The starting design was a 122-residue nanobody (VHH) that had no reliably predicted position on its target, an antibiotic biosynthesis monooxygenase from Pseudomonadaceae.

Target sequence: MLTKLAFFTARPGQSGALGQRLLALVGPTRQEPGCVRYDIYQSGDSVEGWLVYEDWHSSEAFDGHLQTPYVQAFMTELDTFCSEVPEVHTFERRA

Starting nanobody: EVQLLESGGGEVQPGGSLRLSCAASGSISSLYAMSWYRQAPGKQREWVSTITFNGDTDYAESVKGRFTISRDNAKNTLYLQMSSLRAEDTAVYYCARSRLATSISEEDIQYWGQGTLVTVKP

Modelled complex:
């Protein structure tokens, strides 16, 4: 079990568009056999902030997710919506 | 915080080869554009090469055909393979990570390494 937290910051005025693009990933991602969790949060502290909370069966499953056409397409357009690429951090669940 | 640590610099004869490495720590760097820059004594730092998140590469005209940028996402490591080295390639080489996935602009660089010296001697 591998946990990924991805922290996005939208460009000013782009938070709604970023959110729509993130939500569009949910359906295809949750159908991936290696996906355990794929949840989207908007920050309560900053309208520009978004979090994707992910659990994967393995690192190979996560790497495969990054190579899917829908993730690749999202990454190609990401600089339009975000001032920087998301910080992606790996965690191990302890409880 | 991301830290970038270069290695592989040294002295080499003209026409020789070196491979530079840049180990990244802190967060996954595979989603970012990453670059090599260099600074010769008394000169401004100049762009050498960039690799984007999807593996597209670009090079300064002065190094095309001689240098190859690559990375190993599993090791979170960026490389610069340098061949056919010339005296003008003598410089401190810096690894850099953009805040963006595809940008080659220096203004978008968020993190810099400390540098590794390459000296091409006659």
């Amino acid at each position: 079990m591998l946990t990924k937290l991805a922290f996005f910051t939208a460009r000013p005025g782009q938070s709604g568009a970023l959110g729509q693009r993130l939500l569009a990933l949910v359906g295809p991602t949750r159908q991936e056999p290696g996906c355990v969790r794929y949840d989207i949060y908007q920050s309560g502290d900053s309208v520009e902030g978004w979090l994707v909370y992910e659990d994967w069966h393995s690192s190979e499953a996560f790497d495969g997710h990054l190579q899917t056409p829908y993730v690749q397409a999202f990454m190609t357009e990401l600089d339009t919506f975000c001032s920087e690429v998301p910080e992606v951090h790996t965690f191990e669940r302890r409880a | 915080e991301v830290q970038l640590l270069e290695s592989g610099g040294g002295e080499v004869q003209p026409g020789g080869s070196l491979r530079l490495s840049c180990a990244a720590s802190g967060s996954i760097s595979s989603l970012y554009a990453m670059s090599w820059y260099r600074q010769a004594p008394g000169k401004q730092r100049e762009w050498v090469s960039t690799i984007t998140f999807n593996g597209d590469t670009d090079y300064a005209e002065s190094v095309k055909g001689r240098f190859t940028i690559s990375r190993d996402n599993a090791k979170n490591t960026l490389y610069l393979q340098m061949s056919s080295l010339r005296a003008e390639d003598t410089a401190v080489y810096y690894c850099a990570r953009s805040r963006l996935a595809t940008s080659i602009s220096e203004e978008d660089i968020q993190y810099w390494g400390q540098g590794t010296l390459v000296t091409v001697k006659p």

All structures and binding outcomes described here were computed, and none was measured experimentally. Each variant was made from, and compared with, the best design so far, called the reference. Substitutions are always in the nanobody, and numbering is sequential along each chain rather than by an antibody scheme.

R97K+R99G+S103F underperformed the starting design in silico. These CDR3 substitutions exchanged one arginine for lysine, removed the side chain of another and replaced a small hydroxyl group with an aromatic ring. Neither design could be placed reliably, so no contact explained the decline.

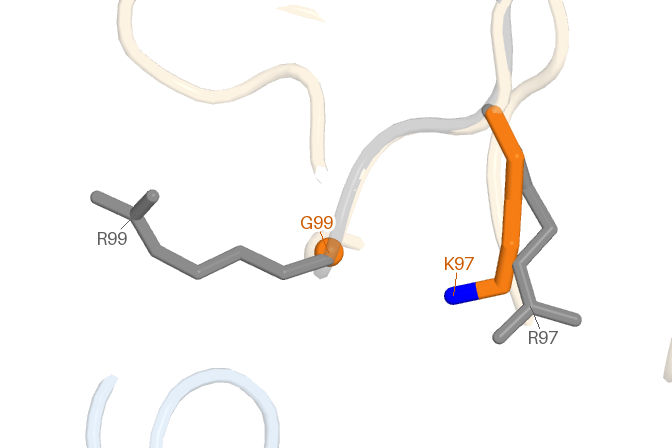
R99G and R97K, with the old nanobody overlaid on the new pose, old side chains gray and new ones orange; target residues, blue in close-ups, are too distant to appear here. Throughout, dashed lines are the polar contacts of just the one model drawn; only those that persist from model to model count as bonds in the text.

For L31I+F53I, the predicted effect was neutral, and the starting design was kept. Position 31 in CDR1 and position 53 in CDR2 both stayed hydrophobic, although the latter lost its ring. The binding mode remained uncertain.

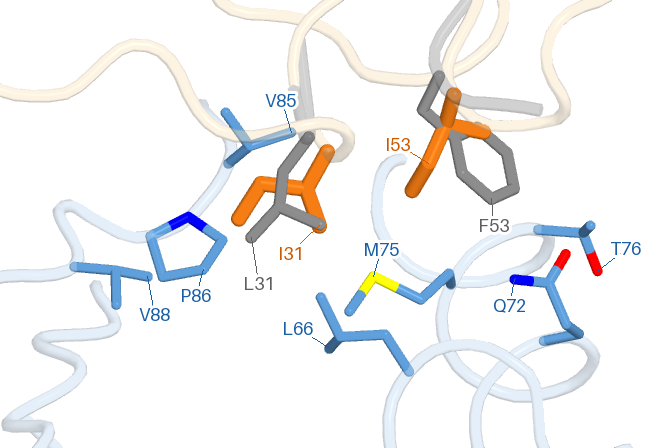
L31I and F53I among target residues including L66, M75, T76 and V85.

G26T+F53T had a negative predicted effect. Threonine replaced a flexible glycine in CDR1 and a large nonpolar residue in CDR2. Either reduced loop freedom or lost hydrophobic surface could have mattered, but there was no dependable pose to consult.

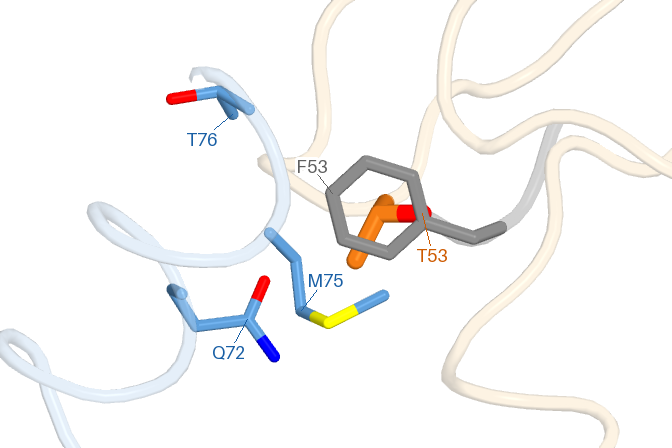
F53T beside target Q72, M75 and T76.

The variant Y32M+L100H+T102N underperformed in silico. It lost an aromatic ring and its hydroxyl from CDR1 and made CDR3 more polar. With its placement unresolved, the cause could not be traced.

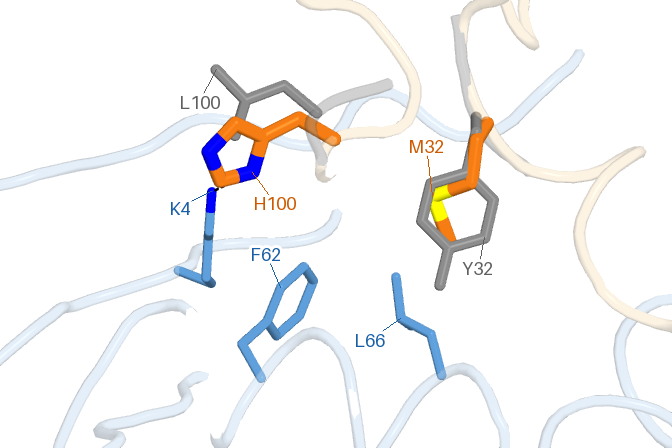
L100H and Y32M near target K4, F62 and L66, with the old nanobody overlaid on the new pose.

G26S+Y32F performed about as well as the reference in silico and was not adopted. Its model did allow contacts to be read: nanobody F32 lay against target V85, a natural pairing of nonpolar side chains, while S26 made no consistent contact.

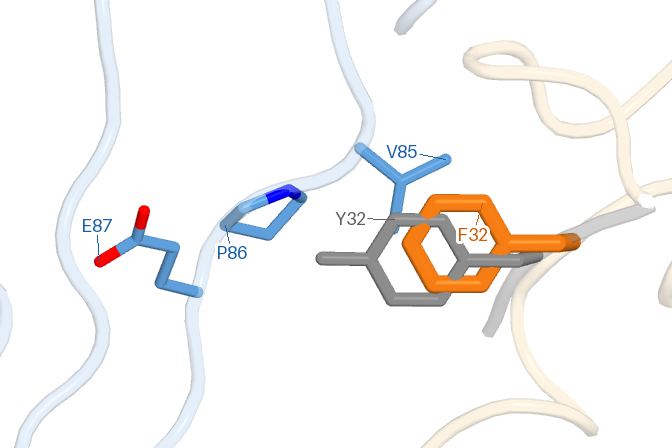
Y32F beside target V85, P86 and E87.

With Y32N+L100D, the prediction was essentially unchanged, and the reference stayed. Two sizeable, largely hydrophobic side chains became smaller and polar, and no clear pose emerged. A tie between two poorly placed designs said little about what either position preferred.

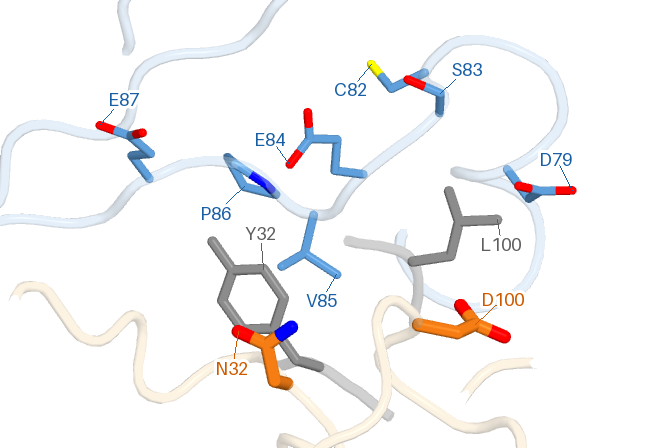
L100D and Y32N with target D79 and the stretch from C82 to E87.

The predicted effect of G26V+L100W was negative. Both substitutions added hydrophobic bulk, one in CDR1 and one in CDR3, without settling the nanobody on the target. No contacts were available to account for the result.

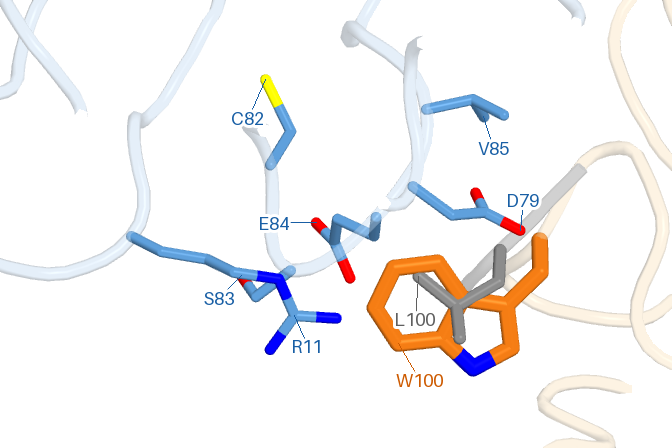
L100W near target R11, D79 and C82 to V85.

G26T+L100F+A101V also underperformed in silico. All three residues grew, and two became beta-branched, which restricts the backbone. Crowding or altered loop shape was conceivable, but the model was too uncertain to show either.

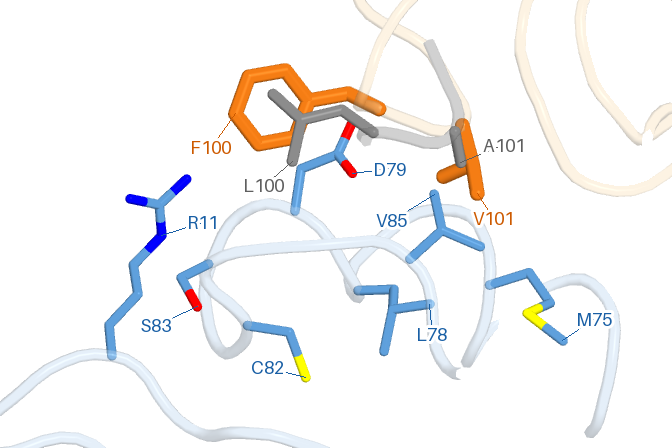
L100F and A101V among target residues including R11, M75, D79 and V85.

I28L+T102S outperformed the starting design in silico and became the reference. The nanobody now took a defined position, with L28 grazing target V88 and the backbone of S102 hydrogen-bonding to target D79. Serine may have let CDR3 present its backbone more easily, although both substitutions removed a beta branch and their effects were not separated. In this pose, nanobody L31 and Y32 rested on target V85, F53 on target M75 and T76, and L100 on target D79.

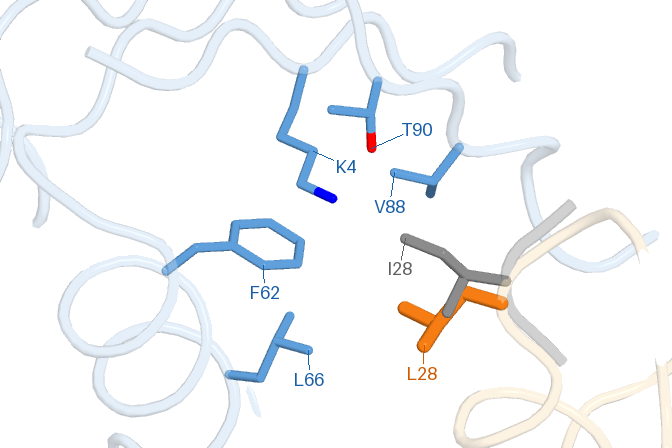
I28L with target K4, F62, L66, V88 and T90.

F53L+Q110Y had a strongly negative predicted effect. In the reference, nanobody F53 covered the helical target residues M75 and T76, whereas Q110 only brushed target E84. The variant no longer held a defined position. Losing a ring well suited to methionine was a plausible cause, though the bulkier tyrosine could have contributed.

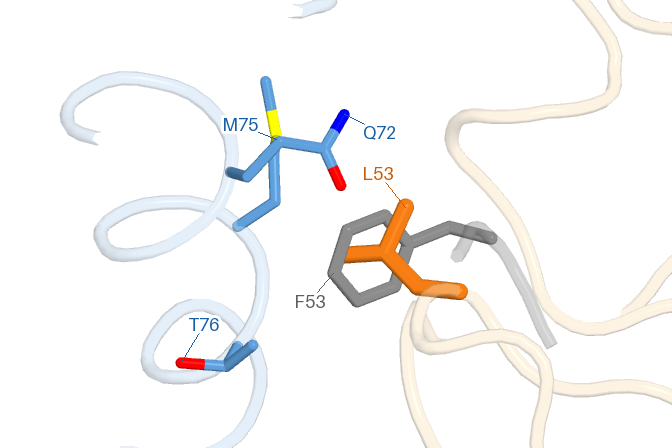
F53L beside target Q72, M75 and T76.

F53L+L100V underperformed by a wide margin in silico. It shrank two side chains that had lain against the target, F53 at M75 and T76 and L100 at D79, and the pose became unreliable. Both replacements were hydrophobic, suggesting that reach or shape mattered at one or both sites.

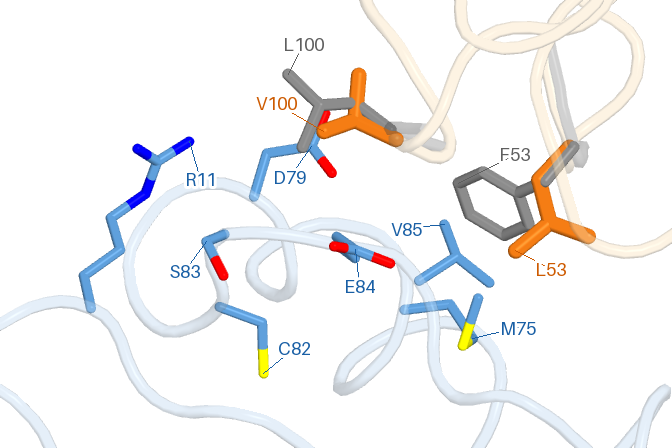
F53L and L100V overlaid on the reference pose, near target residues including M75, D79 and V85.

For F53Y+L100D+S102H, the predicted effect was negative. All three original residues had touched the target between M75 and D79, and the variant could not be placed with confidence. Aspartate at position 100 would have put a negative charge next to target D79, so repulsion was one possible explanation.

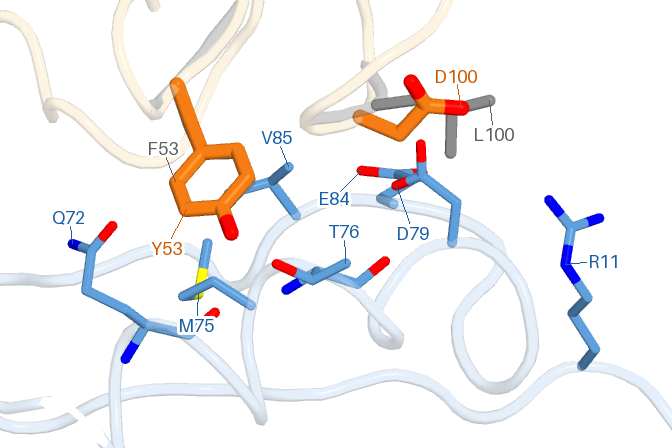
F53Y and L100D overlaid on the reference pose, near target residues including M75, T76 and D79.

L100N+S102K greatly underperformed the reference in silico. It altered both the leucine resting on target D79 and the serine whose backbone bonded to it, leaving no clear binding mode. A lysine might have been expected to suit this acidic site, but the added positive charge did not rescue the combination.

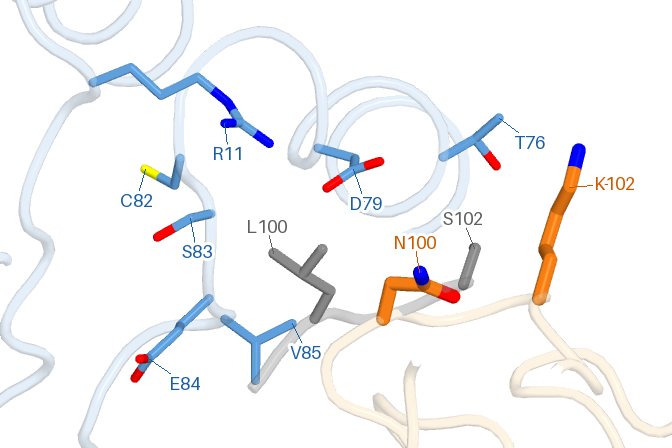
L100N and S102K among target residues including R11, T76, D79 and E84.

The predicted effect of Y32I+L100N was strongly negative. The reference had set Y32 against target V85 and L100 against target D79, whereas the variant's position was indeterminate. Both variants carrying L100N thus fared badly, consistent with a need for leucine's nonpolar surface, although that substitution was never tested alone.

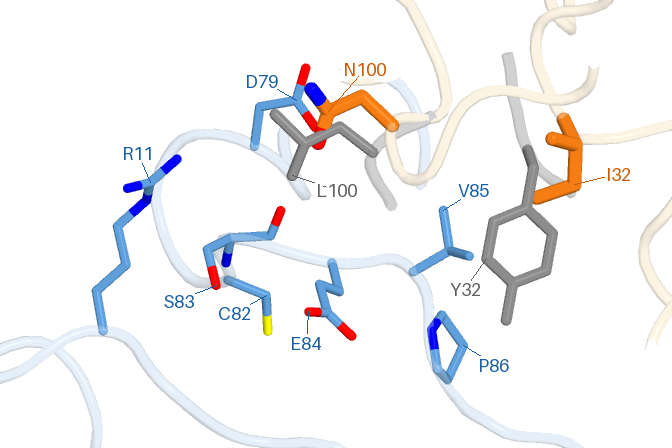
L100N and Y32I with target R11, D79 and C82 to P86.

S98G+E107D underperformed in silico. Neither original residue had a persistent target contact, yet the pose lost its definition, so direct contacts did not explain the result. Glycine's flexibility or the shorter acidic side chain may have disturbed the shape of CDR3.

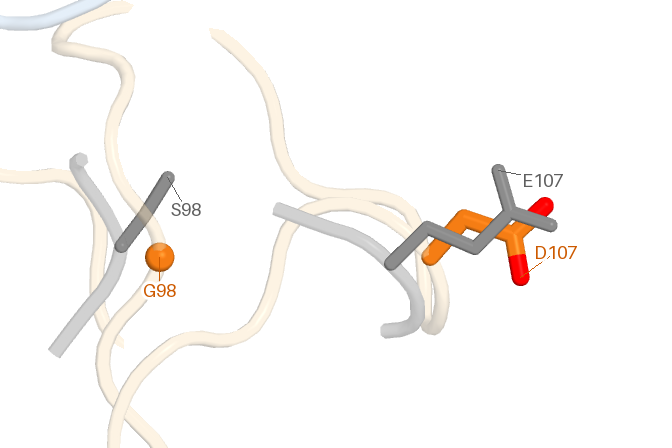
S98G and E107D, with no target residue near enough to be drawn.

S29I+D58Y outperformed the reference by a wide margin in silico and was carried forward. Neither position engaged the target consistently, before or after, but CDR1 contacts shifted. Nanobody S27 gained a hydrogen bond to target E87, L28 settled against target F62, and Y32 gained a hydrogen bond to the backbone of target V85, while L31 lost its contact with that valine. The benefit therefore appeared indirect, perhaps through loop positioning, and could not be assigned to either substitution.

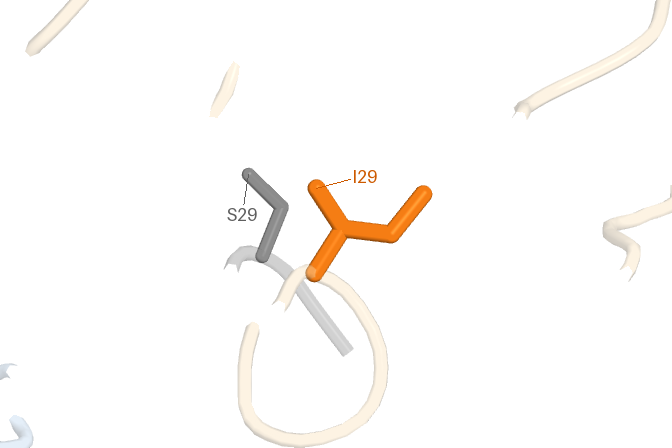
S29I, with no target residue within drawing range.

F53I+N54G+S103R had a large negative predicted effect. Nanobody N54 and S103 had made only glancing contact with target Q72 and D79, respectively, while F53 lay across target M75 and T76. The variant had no dependable pose. Loss of the ring was again a reasonable suspect, though a looser CDR2 or the bulky arginine could also have been responsible.

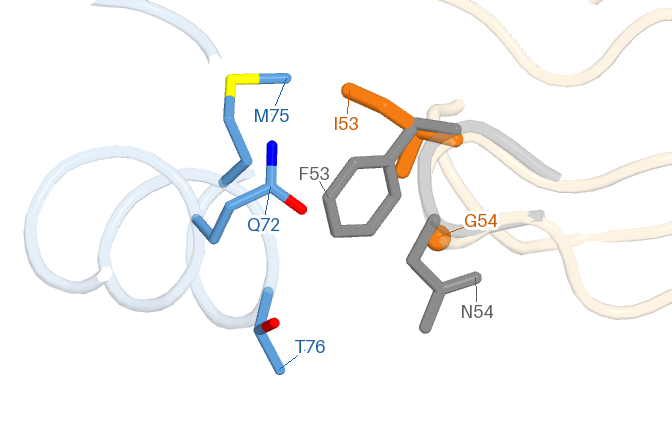
F53I and N54G overlaid on the reference pose, beside target Q72, M75 and T76.

For L28I+T52L+N54D, the predicted effect was positive, and the variant became the reference. Where L28 had met only target F62, the restored isoleucine reached F62, L66 and V88, a hydrophobic patch spanning a helix and a strand. Nanobody position 52 still lacked a consistent contact, and D54 skimmed target Q72 as N54 had. A fuller fit at position 28 was the most visible explanation, but it was not tested separately.

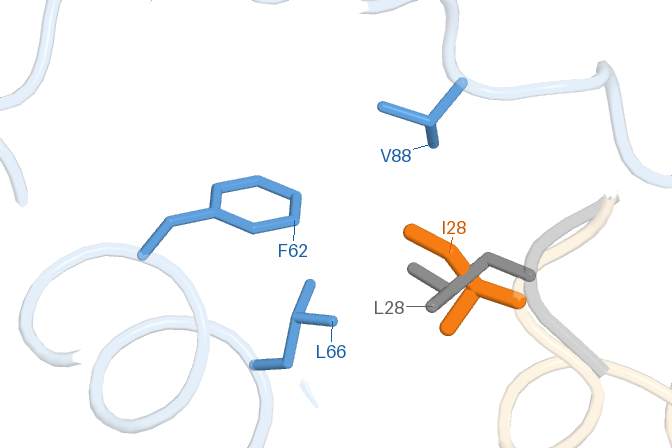
L28I with target F62, L66 and V88.

This variant was the best design overall and far outperformed the start in silico, with a moderately confident predicted interface. It carried S29I+T52L+N54D+D58Y+T102S, position 28 having returned to its original isoleucine.

Final nanobody: EVQLLESGGGEVQPGGSLRLSCAASGSIISLYAMSWYRQAPGKQREWVSTILFDGDTYYAESVKGRFTISRDNAKNTLYLQMSSLRAEDTAVYYCARSRLASSISEEDIQYWGQGTLVTVKP

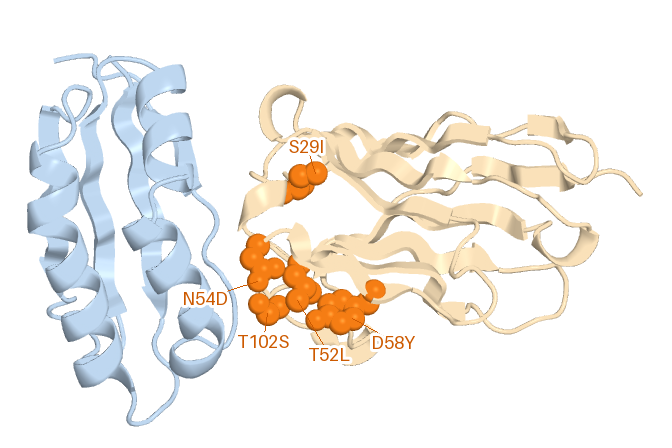
The whole final complex, with the target pale blue, the nanobody pale orange and side chains that differ from the start shown as orange spheres.

Taken together, the predictions favored a binder that covered the target's helical surface with nonpolar side chains. In the final model, aliphatic I28 lay on target F62, L66 and V88, L31 on target L66 and M75, and aromatic F53 on target M75 and T76. Target D79 was met by the L100 side chain and by hydrogen bonds from the backbones of A101 and S102, suggesting a preference for leucine followed by small residues.

Along the target's S83 to E87 loop, the predictions favored hydrogen-bond donors and a complementary charge. Target E87 formed a salt bridge with nanobody R97 and hydrogen bonds with S27 and Y32. That tyrosine also rested on target V85 and bonded to the backbones of V85 and P86, a role suited to a ring bearing a hydroxyl. Nanobody R99 bonded to the backbone of target S83, lay along E84 and paired backbone to backbone with V85, while nanobody Q110 hydrogen-bonded to target E84.

The predictions also favored keeping the nanobody's I29 and Y58 pair, despite its lack of consistent target contact. Once a pose was established, they disfavored every combination that replaced F53 or L100, even with another hydrophobic residue, as well as S98G+E107D within CDR3. Because substitutions were always made together, these preferences were better supported for the combinations than for any single residue.